User: An exposed strand offers backbone hydrogen bonds, but one rich in alanine has few side chains to grip. How does a minibinder hold such a site on this CO dehydrogenase flavoprotein C-terminal domain-containing protein from Actinomycetes?

Target: MRDRQSYQFALASAAVALDIVAGTIRGARVAVGGVATVPWRLPAVERELQGRPIDAGLFRRAGELSVAGAQPLRENGFKVELLQRTVERQLATVAAMP

Starting binder: PRRRWRVAIETIVPNPDGPGFGDIEREEIPVVDIDLDDEEEEDKLLKLAEKYQEQVLRRFLREQ

Computed backbone of the complex, before any changes:
Amino acid sequence: MRDRQSYQFALASAAVALDIVAGTIRGARVAVGGVATVPWRLPAVERELQGRPIDAGLFRRAGELSVAGAQPLRENGFKVELLQRTVERQLATVAAMP
Amino acid sequence: PRRRWRVAIETIVPNPDGPGFGDIEREEIPVVDIDLDDEEEEDKLLKLAEKYQEQVLRRFLREQ
Repeated sequence: MRDRQSYQFALASAAVALDIVAGTIRGARVAVGGVATVPWRLPAVERELQGRPIDAGLFRRAGELSVAGAQPLRENGFKVELLQRTVERQLATVAAMP
Repeated sequence: PRRRWRVAIETIVPNPDGPGFGDIEREEIPVVDIDLDDEEEEDKLLKLAEKYQEQVLRRFLREQ
């Protein structure tokens, strides 16, 4: 590390894809990762979304599920909370896309 | 008809001027026909996510 600013890189990333038919999520793909990691899919989150109507409570639960299996190191604890909120927000954003 | 996917990729970068979440960089991918039962198509989505993360990081480093 050249200096402490290397710890200020992007902290969280999420990729979300939804297939929505008549207000119901027919298909979902959710992947998360940090800058230094390859993104990975979250099949438990995808299963929770499948077949359900668009709903803010559902997206909050999906966010909680997205981090349920995480084993955070000390610095990853901050990223875990960030990822949970990012997933929740991003699901709502994607569901509202035209 | 084939599935139409609505796709978004977001990366959160630190806000150097204050506490809390930093700026959110978002790339909105147009609705496309993707067969997510096809591993090759699924892999393309993950690669796009990784590529976008790298682009956001490189922009952030240049602006320091």

Advisor: The binder pairs its first strand with target residues A12 to L18, while its helix and loops reach the surrounding surface. All structures and outcomes here are computed, and none is measured experimentally. Each mutant is built on the running best and compared with it.

User: Binder A8 makes backbone hydrogen bonds to target V16 and Q90. What does A8H do?

Advisor: The score is essentially unchanged, so the starting design stays. Histidine keeps those bonds, adds another to target Q90 and lies against V94 and M97. There seems to be room for a larger residue, without an evident reward.

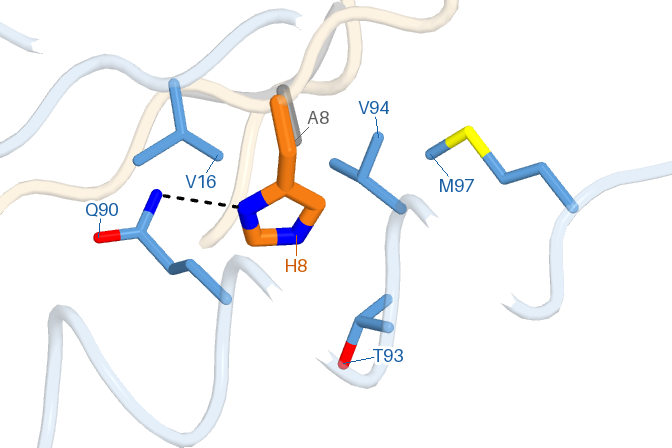
Binder A8H near target V16, Q90, V94 and M97, with the old side chain gray, the new one orange and target residues blue. Throughout, dashed lines are the polar contacts of just the one model drawn; some don't hold up in repeat predictions, and the text doesn't count them.

User: Binder R6 pairs with the backbone of target L18 and rests against I20 and M97. How about R6I?

Advisor: It underperforms in silico and is dropped. The mutant cannot be placed reliably on the target, so its contacts offer no explanation. Possibly this position prefers a long, flexible, positive side chain.

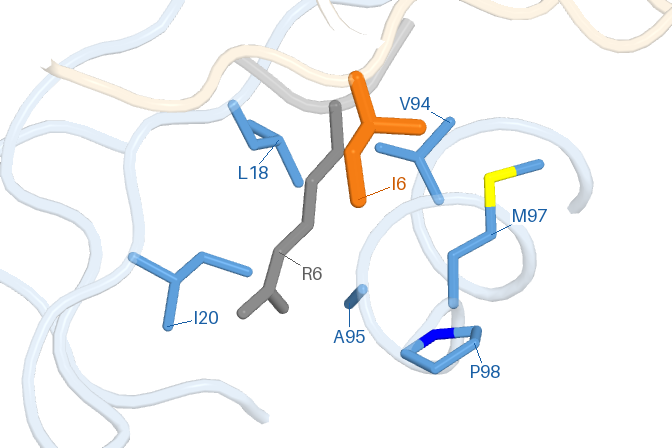
Binder R6I with target L18, I20 and M97.

User: In the binder's helix, E50 touches target P39. What happens with E50R?

Advisor: This mutant is predicted to bind better and becomes the running best. Arginine only grazes target V38 and P39, but binder L45 now meets target A15 and R29, and binder R6 reaches target V94. The benefit may be indirect, through how the helix settles.

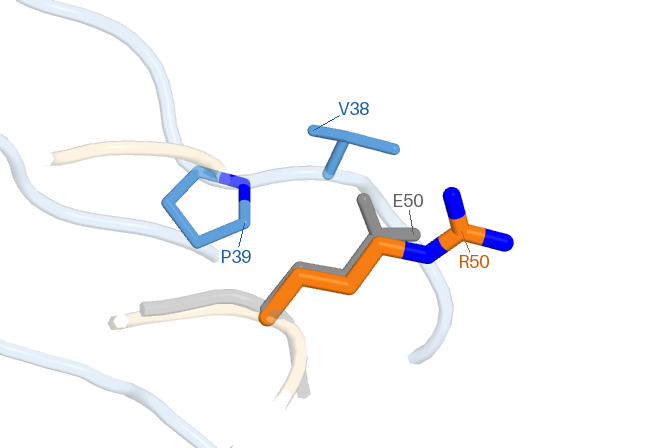
Binder E50R beside target V38 and P39.

User: And I12K/P14V/P30V? Binder I12 pairs with target A12 and touches L82 and T86, binder P14 has no stable contact, and binder P30, on the second strand, meets target M97.

Advisor: The combination is superior by the score and carries forward. Lysine retains the old contacts and hydrogen-bonds to target T86. Binder V14 pairs with the backbone of target A10 and touches F78 and L82, while binder V30 has no lasting contact. Replacing proline supplies a backbone NH, which plausibly extends the strand pairing, though no mutation is isolated.

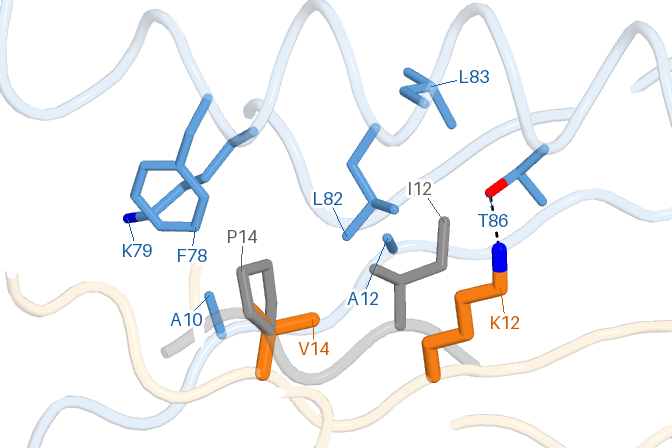
Binder I12K and P14V with target A10, A12, F78, L82 and T86.

User: Binder L45, in the helix, sits against target A15, R29 and V30. How does L45Y fare?

Advisor: It is predicted to bind worse, so leucine stays. Tyrosine hydrogen-bonds to the backbone of target A15 and touches R29 and A31, but binder L46 and A49 lose target W40 and P39, respectively. The larger ring may displace the helix.

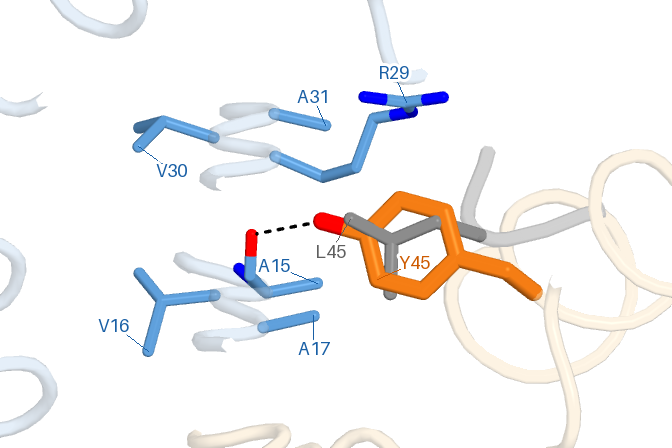
Binder L45Y near target A15, R29, V30 and A31.

User: Binder E10 bonds through its backbone to target S13 and A14 and touches T86. What about E10Y?

Advisor: It outperforms the running best in silico and replaces it. Tyrosine preserves those contacts and also lies against target Q90, while binder A8, T11 and F21 pick up target M97, L11 and F78, respectively. An aromatic ring probably covers this face of the target's helix better than a carboxylate.

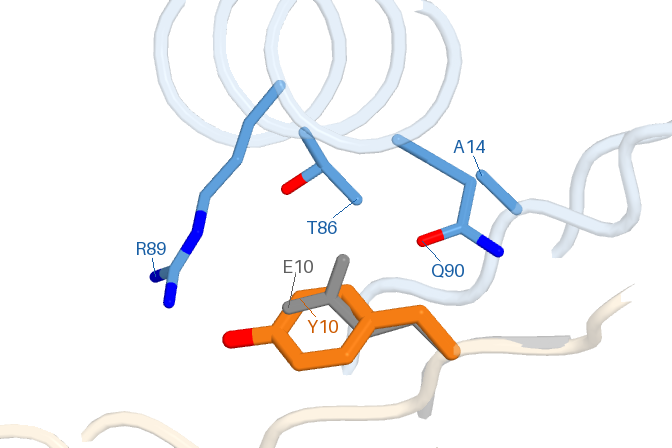
Binder E10Y with target A14, T86, R89 and Q90.

User: Binder R3 forms a salt bridge with target D19, binder R4 bonds to the backbone of target P98, and binder F60 touches target F9. What comes of R3K/R4E/F60M?

Advisor: The mutant is far inferior by the score and is discarded. Methionine still reaches target F9, but lysine holds no steady contact and glutamate only brushes target L18 and D19. Losing the salt bridge while placing an acid near D19 may loosen this binder loop, although the effects cannot be separated.

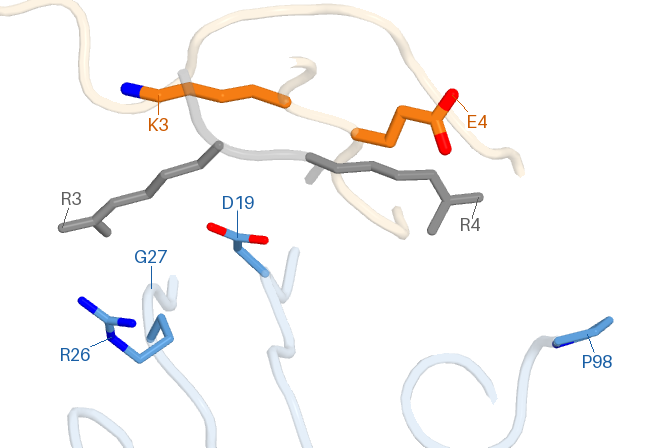
Binder R3K and R4E near target D19, R26 and P98.

User: Binder A8 now touches target M97 as well as bonding to V16 and Q90. What does A8E give?

Advisor: Predicted binding is much worse, and alanine remains. Glutamate adds a hydrogen bond to target Q90 and lies against V94 and M97, while binder R6 loses target I20 and A95. Since histidine is tolerated, the likely cost is a negative charge in partly nonpolar surroundings, more than size.

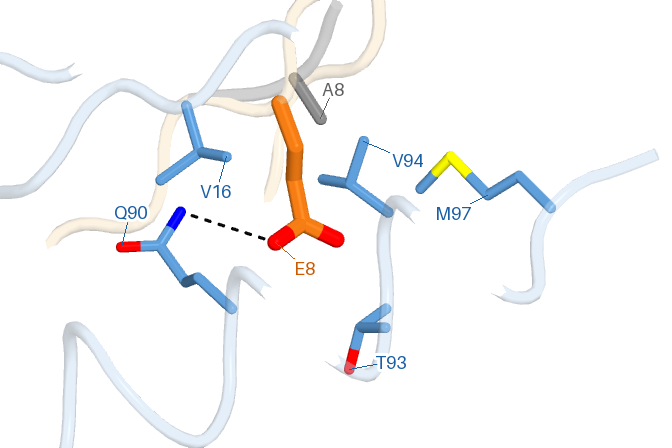
Binder A8E with target V16, Q90, V94 and M97.

User: Consider I9V/Y10H/F21W. Binder I9 touches target A15, binder Y10 covers target T86 and Q90, and binder F21, in a loop, meets target F78.

Advisor: It underperforms by a wide margin in silico and is set aside. All of that packing persists, and histidine bonds to target R89, but its backbone bond to S13 disappears. Binder Q53 and L57 also lose target T37 and L11. Smaller strand residues might fit less snugly, but the contacts identify no single cause.

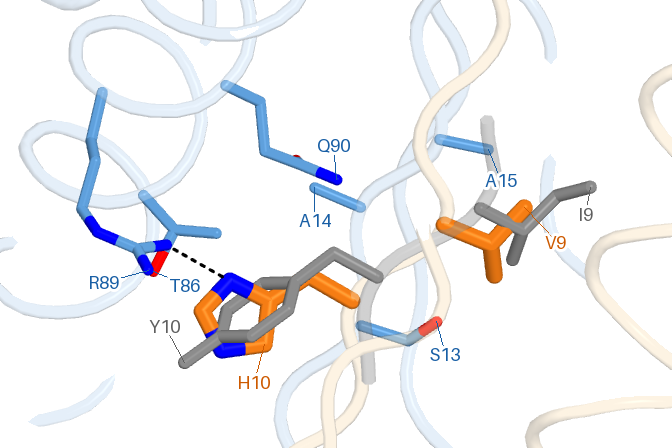
Binder Y10H and I9V near target S13, A15, T86, R89 and Q90.

User: What about K12R/L36V/E42D? Binder K12 contacts target A12, L82 and T86, binder L36 skims target A17 and R29, and binder E42 forms a salt bridge with target R41.

Advisor: This one is predicted to bind far worse and is not kept. Arginine retains the hydrogen bonds but sits near positive target R89. Valine has no stable contact, and aspartate bridges to target R29 and R41. Charge repulsion may contribute, as may binder R6 losing target I20 and A95; extra salt bridges do not rescue the mutant.

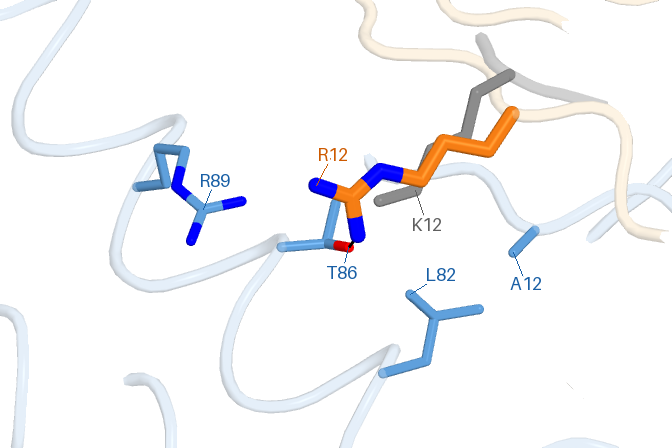
Binder K12R with target A12, L82, T86 and R89.

User: Binder R3 pairs with target D19, and binder Y10 covers target T86 and Q90. Binder R6 touches target I20 and bonds to the backbones of L18, A95 and M97. How does R3V/R6V/Y10M do?

Advisor: By the score it is greatly inferior, leaving the running best in place. Binder V3 lacks the salt bridge. Binder V6 still pairs with target L18 and touches V94 and M97, but loses the bonds to A95 and M97. Methionine lies along target T86, R89 and Q90. Removing the arginines' polar contacts is a plausible cause, consistent with R6I but not isolated here.

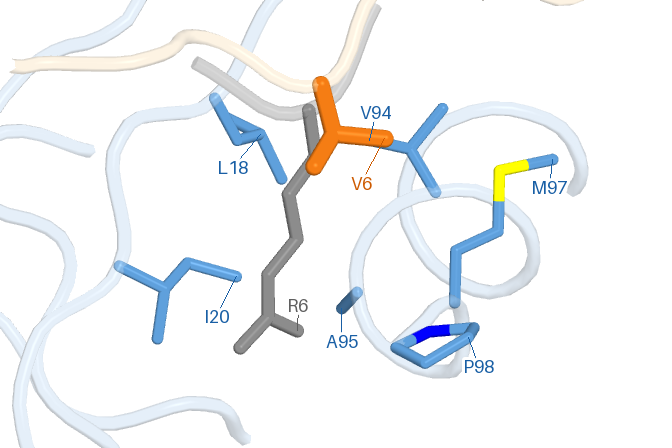
Binder R6V near target L18, V94, A95 and M97.

User: Just past the first strand, binder P16 rests on target Q8, F9 and F78. What does P16A change?

Advisor: It is predicted to bind better and is adopted. Alanine stays against target F9 and forms a backbone hydrogen bond with Q8. Binder D17 also meets target Q8, and binder Y10 bonds to target R89. Freeing the backbone from proline probably lets the pairing run farther.

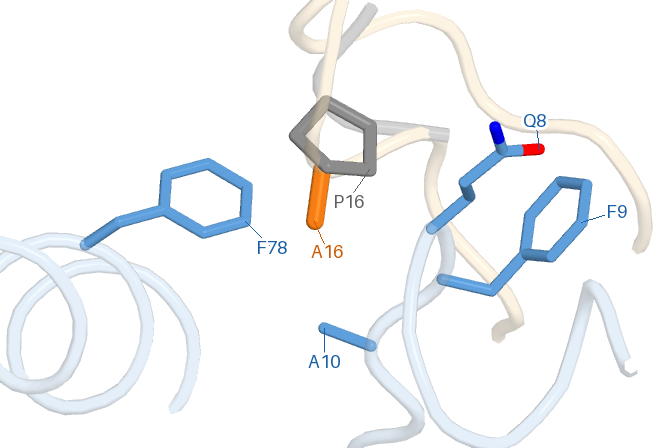
Binder P16A with target Q8, F9, A10 and F78.

User: And R3P/A8E/A49Q? Binder R3 bridges to target D19, binder A8 bonds to target V16 and Q90, and binder A49, in the helix, touches target P39.

Advisor: The mutant underperforms heavily in silico and is dropped. Proline touches target D19 without a salt bridge, glutamate again meets target V94 and M97, and glutamine bonds to target S13 and touches A15. Given its result alone, A8E could account for much of the decline.

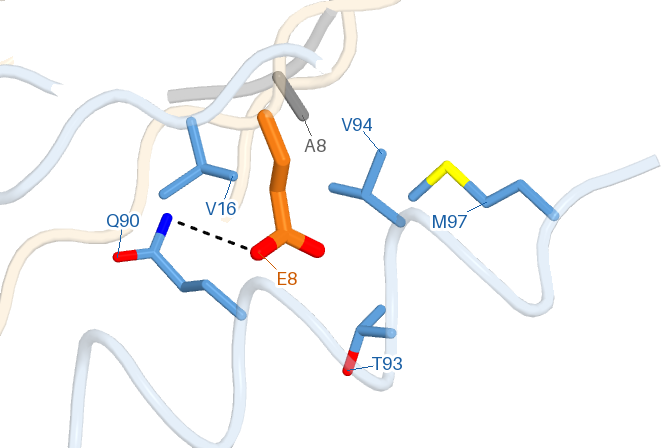
Binder A8E beside target Q90, T93, V94 and M97.

User: What about R6K/L36M/A49Q? Binder R6 contacts target L18, I20, A95 and M97, binder L36 grazes target A17 and R29, and binder A49 touches target P39.

Advisor: It is superior by the score and becomes the running best. Lysine keeps the bonds to target L18 and M97, and methionine settles against target A17 and R29. Glutamine hydrogen-bonds to target S13 and the backbone of A31 while touching A15 and P39. Longer side chains may close gaps over the target's small residues, but the credit belongs to the set.

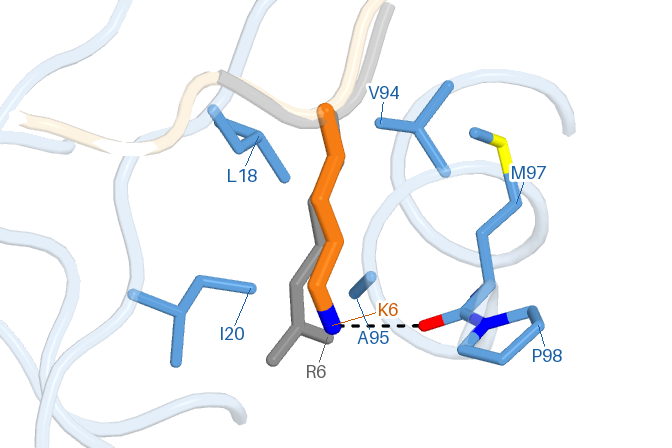
Binder R6K with target L18, I20, A95 and M97.

User: Binder R3 still bridges to target D19, binder A8 contacts target V16, Q90 and M97, and binder G20, in a loop, has no regular partner. How does R3P/A8E/G20D fare?

Advisor: It is predicted to bind much worse and is rejected. Neither proline nor aspartate holds a target contact, while glutamate bonds to target Q90 and touches V94. The acid at binder position 8 and the missing salt bridge are both suspects.

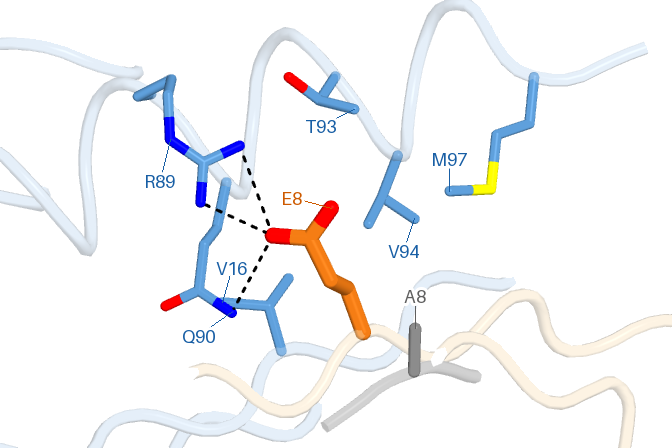
Binder A8E near target V16, R89, Q90 and V94.

User: With binder A8 making those same contacts, what does A8E alone do in this background?

Advisor: It is far inferior by the score, so alanine stays. Glutamate forms a salt bridge with target R89 and a hydrogen bond to Q90, but contact with M97 is gone, and binder V14 loses its packing against target A10 and L82. The new polar contacts apparently cannot repay the cost of accommodating this charge.

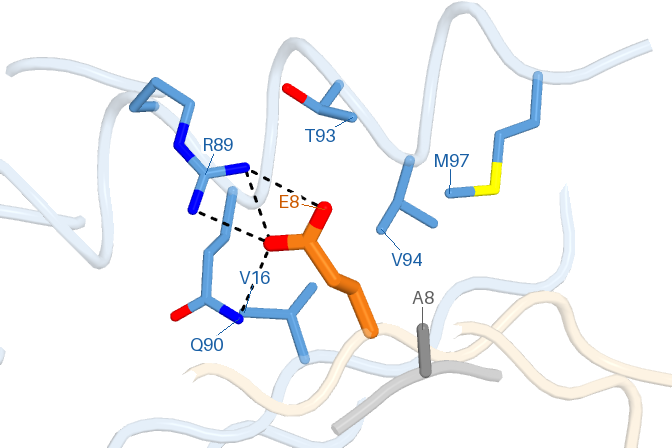
Binder A8E with target R89, Q90 and M97.

User: Which design comes out best overall?

Advisor: The one carrying R6K/E10Y/I12K/P14V/P16A/P30V/L36M/A49Q/E50R. It is predicted to bind far better than the start, with a confidently modelled interface.

Final binder: PRRRWKVAIYTKVVNADGPGFGDIEREEIVVVDIDMDDEEEEDKLLKLQRKYQEQVLRRFLREQ

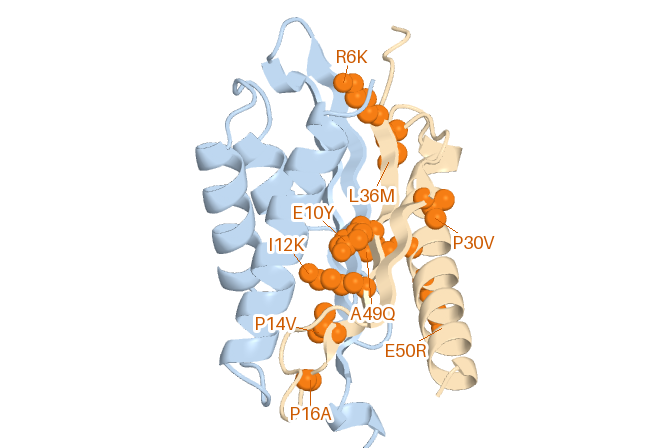
The final complex, with the target pale blue, the binder pale orange and side chains that differ from the start as orange spheres.

User: What does this target want from a binder?

Advisor: The predictions favor long backbone pairing, from binder K6 opposite target L18 to binder A16 opposite target Q8. Along that stretch of the binder, they favor a long, positive residue at 6, alanine at 8 (histidine is tolerated), and tyrosine at 10 against target T86 and Q90. Binder K12 and V14 cover target L82, though their support comes from a combined mutant.

Around the strand, binder R3 pairs with target D19, binder W5 and M36 cover target A17 and R29, and binder F21 and F60 meet target F78 and F9. In the binder's helix, the favored design has leucine at 45, arginine at 50, and glutamines at 49 and 53 that hydrogen-bond to target S13.

The predictions argue against glutamate at binder position 8, isoleucine at 6, tyrosine at 45, and proline where the backbone could keep pairing. Replacing binder R3 or putting arginine at 12 also looks risky, although those mutations appear only alongside others.